# Designing a nanobody against UPF0178 protein C6I21_11755

The target is UPF0178 protein C6I21_11755 from Alkalicoccus urumqiensis: MSRRSMKKILLDADASPVTKLVLSHCEAMSIPLTVVHSRDHVPRDGWPDWVDVHIVEAGPDAADFQLLAECRRGDLVITGDIGLAALCIGRGAEVLQFKGDRIRPEELDMLLALRYETQKARRRGKYGRGPSARSRDDDDRFARMLQTLTEAWSKGDGDV

The starting nanobody, numbered sequentially rather than by an antibody scheme, is: QVQLQESGGGSVQAGGSLTLSCAASGYTFSSYAMGWFRQAPGKENEGVAAISKSGGSTTYADSVKGRFTISRDNAKDTVYLRMNSLKPEDTAIYYCASIRYDISTGELTIYWGQGTQVTVSS

Predicted starting complex, target first:
């Protein structure tokens, strides 16, 4: 048995709106959870002892690099960053966005092109439109997709 | 060398319809995702619609959902944008884009057309 014998969930926990949903799901399903966040976002009550926590220096790139370093084939990564998503998919991971959208590899080029134009405007000191407000439907979509992507993990082959 | 030629632009009254076409040549069209972007005077370039290389996935800006439809014909190397229920806010230069992300190298390549003007009068 290799040291990486189980699939795990990796959560980009900086300003995550789904942290409680993910914790509850991983606890209920006995799924290993790795979280990455900056020093500025340590929860008041800390993390449960069973969670593998990586605290990084402030700044957006440090969390992304740490999360990518922990990412393995077959893992599920939860992030709102399409750039990080593309790198994780390149390592063979699945990616689930905070609004419950699974990112498929064939969608990356169109999603990255849209993001690239927004980041060009930001580098020139202009800002693109921010994301829409999160709704209860987003939580329901997220929870359903999280269940769908991980339900076969207890069966060992992902046939369901 | 990649060439993208947009057509179908023009002037129309609010509530009207237009269909934009973009003919591609000089490369393997079916290996690229395609997108439509627009730029109104004094505004940033914004994504309008995009379609995966197979045509199996599409995405739309919220401002055009339900009114615009992107489609592609890989046998004719052409992507389309059908625009219904046009509003004055849709006035812009519309650009076709050919997009490829190489997952193994992490490189994103975007080729742009010359643009076609769409003007919607109230």
């Amino acid at each position: 048995m290799s040291r990486r014998s189980m699939k795990k969930i990796l959560l980009d926990a900086d300003a995550s709106p789904v942290t409680k949903l993910v914790l509850s799901h991983c606890e209920a399903m006995s799924i290993p959870l790795t979280v990455v966040h900056s020093r500025d976002h340590v929860p008041r009550d800390g993390w449960p002892d069973w969670v593998d926590v990586h605290i990084v220096e402030a700044g957006p790139d440090a969390a992304d690099f740490q999360l990518l370093a922990e990412c393995r084939r077959g893992d599920l990564v939860i992030t709102g960053d399409i750039g990080l998503a593309a790198l994780c998919i390149g390592r063979g991971a699945e990616v689930l966005q905070f609004k419950g959208d699974r990112i498929r590899p064939e969608e990356l080029d169109m999603l990255l092109a849209l993001r690239y134009e927004t980041q060009k405007a930001r580098r020139r000191g202009k800002y693109g439109r921010g994301p829409s407000a999160r709704s209860r439907d987003d939580d329901d979509r997220f929870a359903r997709m999280l269940q769908t992507l991980t339900e076969a993990w207890s069966k060992g082959d992902g046939d369901v | 060398q990649v060439q993208l030629q947009e057509s179908g632009g023009g002037s129309v009254q609010a509530g009207g319809s237009l269909t934009l076409s973009c003919a591609a040549s000089g490369y393997t069209f079916s290996s690229y995702a395609m997108g439509w972007f627009r730029q109104a005077p004094g505004k940033e370039n914004e994504g309008v619609a995009a379609i995966s290389k197979s045509g199996g996935s599409t995405t739309y800006a919220d401002s055009v959902k339900g009114r615009f439809t992107i489609s592609r014909d890989n046998a004719k190397d052409t992507v389309y944008l059908r625009m219904n229920s046009l509003k004055p806010e849709d006035t812009a230069i519309y650009y076709c884009a050919s997009i490829r992300y190489d997952i193994s190298t992490g490189e994103l390549t975007i080729y742009w057309g010359q643009g076609t003007q769409v003007t919607v009068s109230s």

Every structure and binding effect described here is computed, not measured.

1. The first mutant combines Thr58Phe in the binder's CDR2 with Tyr101Ser in CDR3, and is a much poorer predicted binder than the start. Thr58 only grazes target Met110, whereas Tyr101 packs against target Ala86, Leu108, Asp109 and Leu112. The mutant has no reliable pose. Serine probably leaves this largely hydrophobic patch uncovered, though the phenylalanine may also contribute.

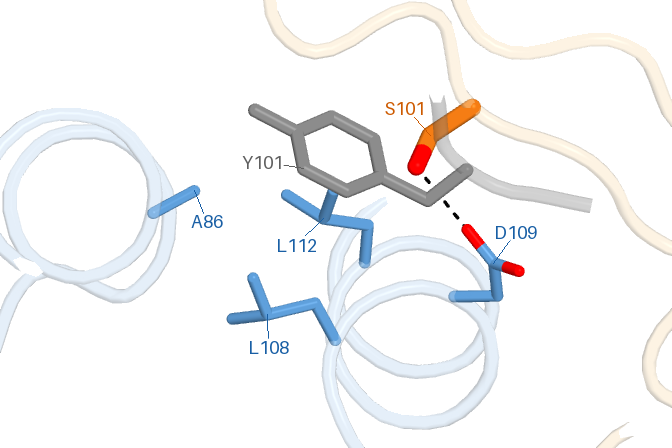
Tyr101Ser beside target Ala86, Leu108, Asp109 and Leu112, with the old side chain gray, the new one orange and the target's residues blue. These views use one predicted model apiece and draw its polar contacts as dashes; only those that persist from model to model count as bonds in the text.

2. Ile99Tyr and Tyr101Trp, both in CDR3, are predicted to impair binding severely. Ile99 rests on target Asp109 and Ala113, next to the patch Tyr101 covers. With both side chains enlarged, no convincing complex forms, perhaps because this helical surface lacks room for them.

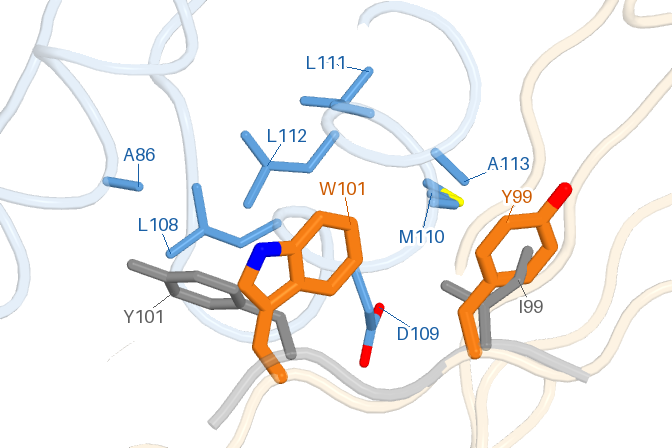
Ile99Tyr and Tyr101Trp near target Ala86, Leu108, Asp109, Leu112 and Ala113.

3. With Leu108Pro and Ile110Tyr in CDR3, predicted binding is greatly reduced. Binder Leu108 packs on target Leu112, and Ile110 brushes target Ala113 and Tyr116. The mutant's placement is uncertain. Proline restricts the backbone and may distort the loop, while tyrosine adds bulk.

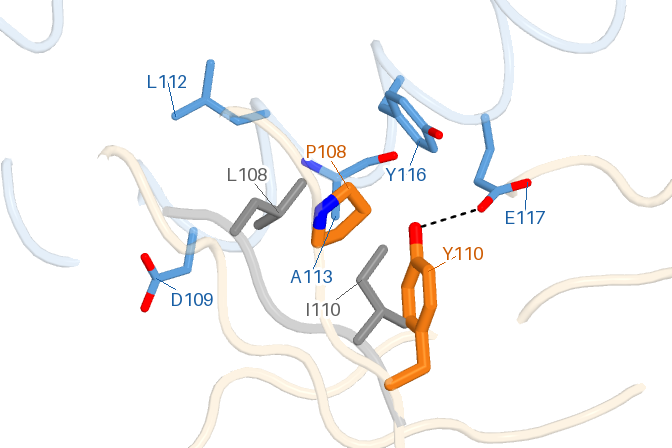
Leu108Pro and Ile110Tyr near target Leu112, Ala113, Tyr116 and Glu117.

4. The CDR3 pair Glu107Ile and Leu108Tyr is predicted to be beneficial. Binder position 107 makes no lasting contact before or after. At 108, leucine reaches only target Leu112, but tyrosine also packs on Ala113 and Tyr116 and hydrogen-bonds to Glu117. A ring with a hydroxyl tip plausibly suits this nonpolar stretch ending in a carboxylate, although its effect is not isolated.

Elsewhere, binder Ile110 gains packing on target Glu117, and the backbone of binder Gly47 bonds to target Thr118. Binder Asn45 loses its hydrogen bond to Glu117, and binder Ile103 leaves target Gly90. Both mutations are carried forward.

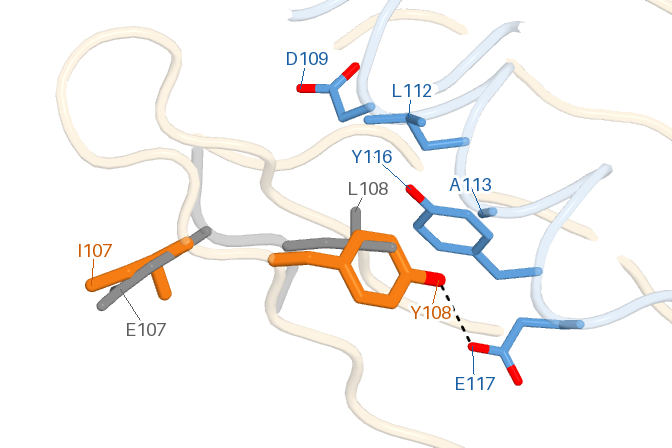
Glu107Ile and Leu108Tyr with target Leu112, Ala113, Tyr116 and Glu117.

5. Thr58His in CDR2 with Arg100Ser in CDR3 gives a poorer predicted binder than the best design so far. Before and after, position 58 just skims target Met110 and position 100 skims target Asp109, so the contacts do not explain the loss. Removing a positive charge near an acidic surface is one possibility.

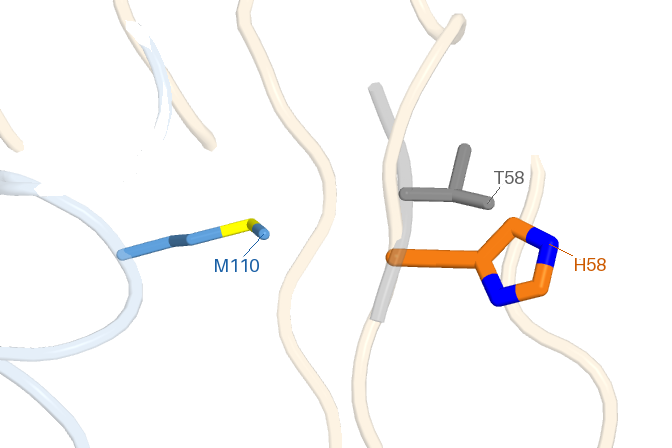
Thr58His beside target Met110.

6. Tyr101Leu and Tyr108Leu in CDR3 are strongly disfavored by the calculation. They remove the rings covering target Ala86, Leu108, Leu112 and Tyr116, along with the hydroxyl that bonds to Glu117, and no dependable pose remains. The starting design docks with leucine at 108, so suspicion falls on position 101, where hydrophobicity alone may not suffice.

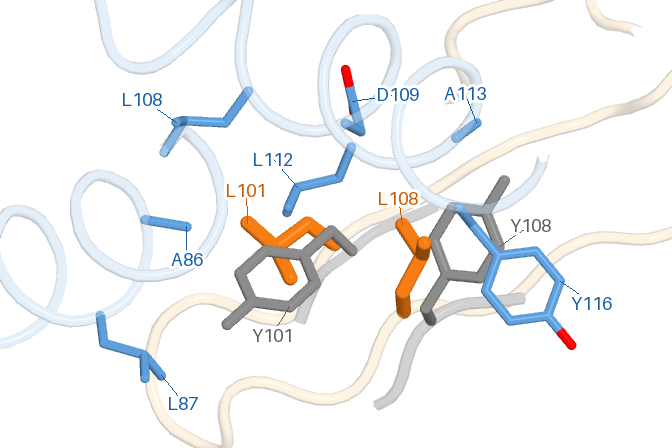
Tyr101Leu and Tyr108Leu near target Ala86, Leu108, Leu112 and Tyr116.

7. Ser57Asp in CDR2, together with Tyr108Leu in CDR3, is predicted to be deleterious. Ser57 packs on and hydrogen-bonds to target Glu107. Aspartate packs on target Glu107 and Met110 and forms a salt bridge with Arg104, but its charge lies close to both Glu106 and Glu107, so repulsion may offset the gain.

Leucine at binder position 108 keeps only the contact with target Leu112. The Gly47 and Ile110 contacts gained in mutant 4 disappear, as does binder Ala33's packing on target Met110. Either mutation could account for the decline.

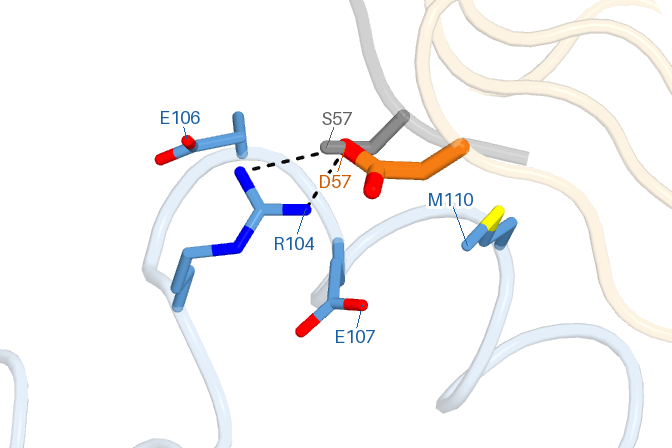
Ser57Asp among target Arg104, Glu106, Glu107 and Met110.

8. For Ser52His in CDR2 and Arg100Asn in CDR3, predicted binding is sharply reduced. Ser52 lies at the edge of target Glu106 and Met110, and Arg100 at the edge of target Asp109. The mutant cannot be placed with confidence, which such light contacts hardly explain. Crowding by histidine or loss of the positive charge might be responsible.

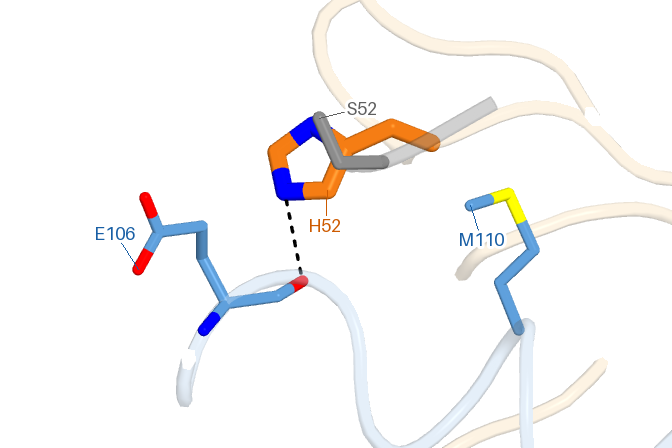
Ser52His beside target Glu106 and Met110.

9. Thr59Leu in CDR2 and Tyr108Asn in CDR3 make a far poorer predicted binder. Thr59 sits against target Met110 and Leu114, while Tyr108 spans target Leu112 to Glu117. No trustworthy pose emerges. Asparagine can form hydrogen bonds but probably lacks the ring's reach and packing surface, and leucine may fit badly at 59.

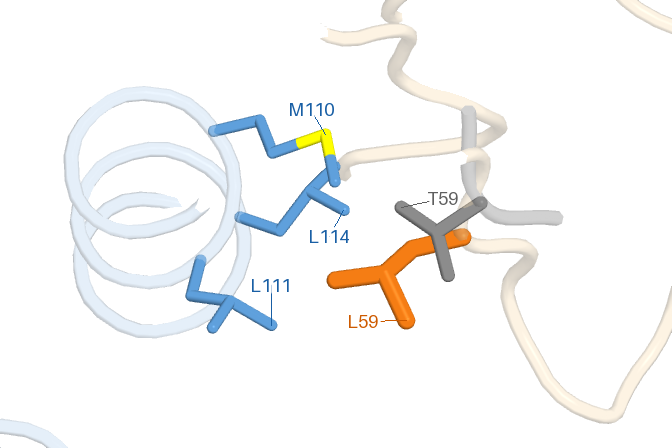
Thr59Leu beside target Met110, Leu111 and Leu114.

10. Lys53Arg and Ser57Ile, both in CDR2, are predicted to improve binding. Lys53 has no stable contact, whereas arginine, with its longer reach and broad charged tip, forms a salt bridge with target Asp109. Isoleucine gives up serine's hydrogen bond to target Glu107 but packs on Arg104, Glu106, Glu107 and Met110. Charged side chains have nonpolar stems, and isoleucine can presumably lie on them without the repulsion that aspartate faces.

The backbone of binder Tyr101 also gains a hydrogen bond to target Asp109. Three binder contacts lapse: Ala33 with target Met110, Gly47 with target Thr118, and Thr59's packing on target Leu114. The pair is carried forward into the best design so far.

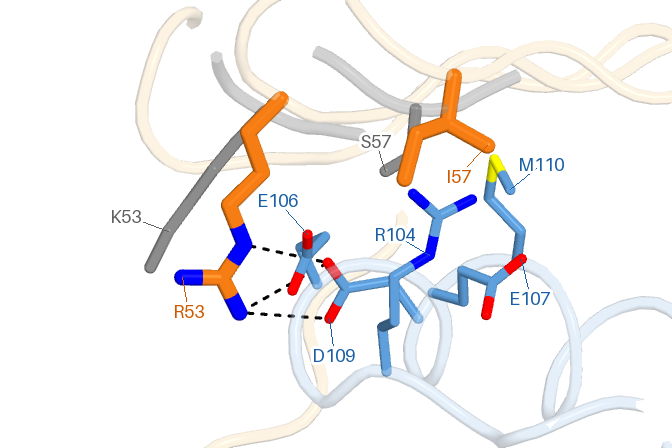
Lys53Arg and Ser57Ile with target Arg104, Glu106, Glu107, Asp109 and Met110.

11. The calculation strongly disfavors Tyr108Arg with Ile110Val in CDR3. Both original residues contact target Glu117, and the mutant has no well-defined pose. Arginine could in principle pair with that glutamate, but it may cover target Leu112, Ala113 and Tyr116 less well than a ring. Valine also shortens the side chain that packs on Glu117.

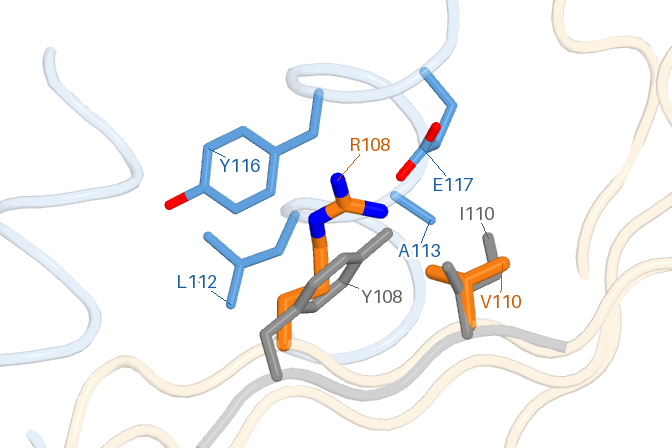
Tyr108Arg and Ile110Val near target Leu112, Ala113, Tyr116 and Glu117.

12. Ile99Leu and Arg100Lys in CDR3 are predicted to be highly deleterious. The binder shifts, and position 99 moves from target Asp109 and Ala113 to Leu114 and Arg115. Lysine loses arginine's faint contact with Asp109. Binder Ala33 also leaves Asp109, and binder Ile57 leaves target Arg104 and Glu106. Both mutations preserve chemical class, which suggests that exact shape matters here.

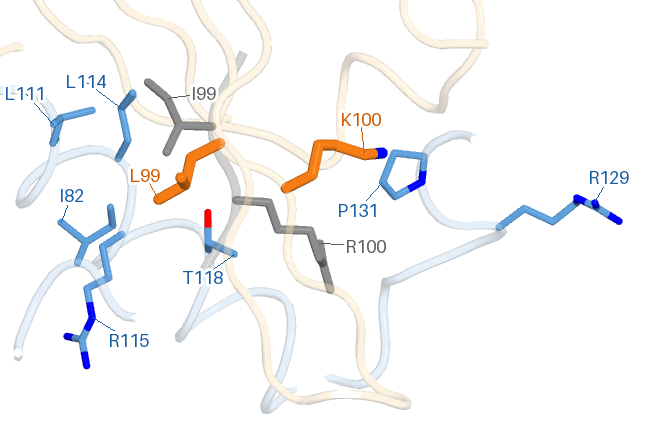
Ile99Leu and Arg100Lys, with the two binders superimposed, near target Leu111, Leu114 and Arg115.

13. Ile99Val with Tyr101Ser in CDR3 is predicted to impair binding greatly. Both mutations shrink side chains that cover target Ala86, Leu108, Asp109, Leu112 and Ala113, and no reliable pose is found. All four mutants that replace Tyr101 behave this way, pointing to it as an anchor, although each carries a second mutation.

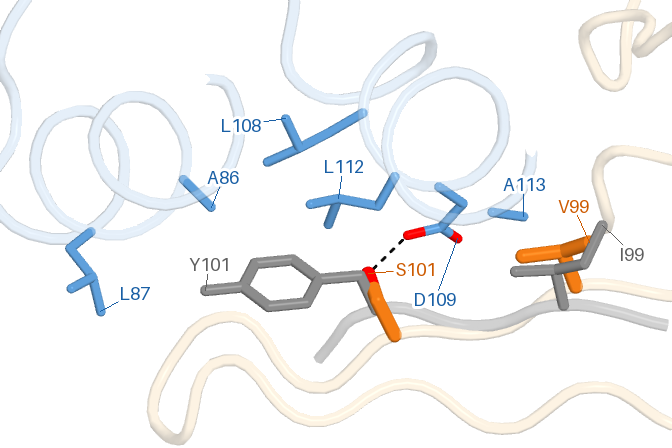
Ile99Val and Tyr101Ser near target Ala86, Leu108, Asp109, Leu112 and Ala113.

14. Ile51Phe and Thr59Glu in CDR2 yield a much poorer predicted binder. Both original residues lightly touch target Met110, and Thr59 also brushes target Leu114. The mutant does not dock convincingly. Glutamate would bring charge to a hydrophobic spot, and phenylalanine might disturb the nanobody's own packing.

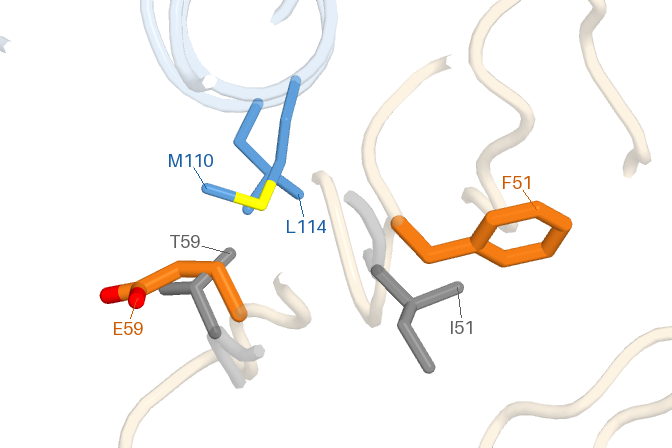
Ile51Phe and Thr59Glu near target Met110 and Leu114.

15. When Ser52Leu in CDR2 accompanies Ile110Tyr in CDR3, predicted binding is greatly reduced. Ser52 skims target Glu106 and Met110, and Ile110 packs on target Glu117. The mutant's pose is unresolved. Each mutation adds considerable bulk, and this outcome, like those of mutants 3 and 8, is consistent with limited room at these positions.

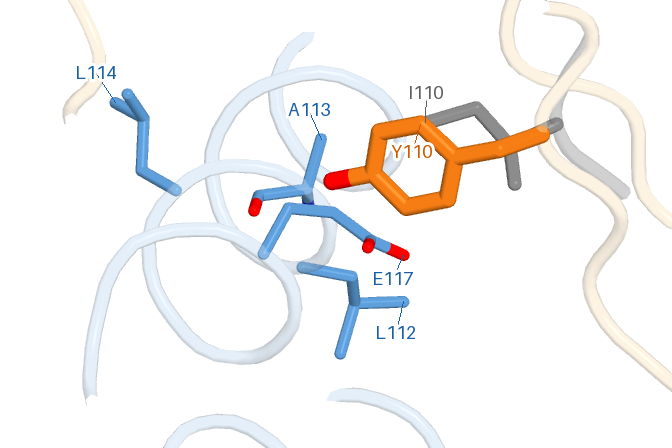
Ile110Tyr near target Leu112, Ala113, Leu114 and Glu117.

16. Ser52Thr in CDR2 with Gly106Ala in CDR3 is favored by the calculation. Threonine turns serine's glancing contact with target Met110 into real packing. Alanine lightly touches target Leu87, where glycine has no steady contact. Each adds just one methyl group, which may fill a small gap where histidine or leucine at 52 would crowd. Their contributions are not separated, and both are kept.

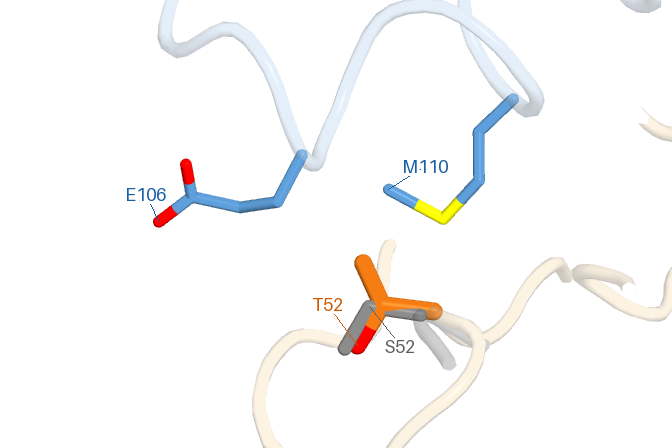
Ser52Thr beside target Glu106 and Met110.

The best design overall carries Ser52Thr, Lys53Arg, Ser57Ile, Gly106Ala, Glu107Ile and Leu108Tyr. It is a far better predicted binder than the start, with a confidently modelled interface.

Its sequence is: QVQLQESGGGSVQAGGSLTLSCAASGYTFSSYAMGWFRQAPGKENEGVAAITRSGGITTYADSVKGRFTISRDNAKDTVYLRMNSLKPEDTAIYYCASIRYDISTAIYTIYWGQGTQVTVSS

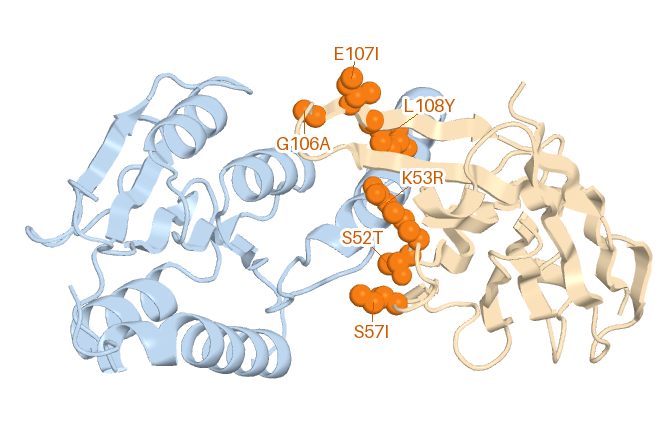
The whole final complex, with the target pale blue, the binder pale orange and side chains that differ from the start as orange spheres.

The predictions favor a binder that covers the target's helical surface from Glu106 to Glu117, together with nearby Ala86 and Ile89. In CDR3, they favor tyrosine at 101, over target Ala86, Leu108 and Leu112, and at 108, where the ring packs along the helix and the hydroxyl reaches Glu117. Isoleucines at binder positions 99, 103 and 110 supply close-fitting nonpolar contacts, supported by framework Phe37 and Trp112. In CDR2, they favor small side chains at 50, 52 and 59 around target Met110, arginine at 53 opposite target Asp109, and isoleucine at 57 against target Arg104, Glu106 and Glu107.

The calculation disfavors mutants that replace either tyrosine, reshape Ile99 or Ile110, remove Arg100, add large side chains at 51, 52 or 58, or place acids at 57 or 59. Because every mutation comes in a pair, these preferences for individual positions remain inferences.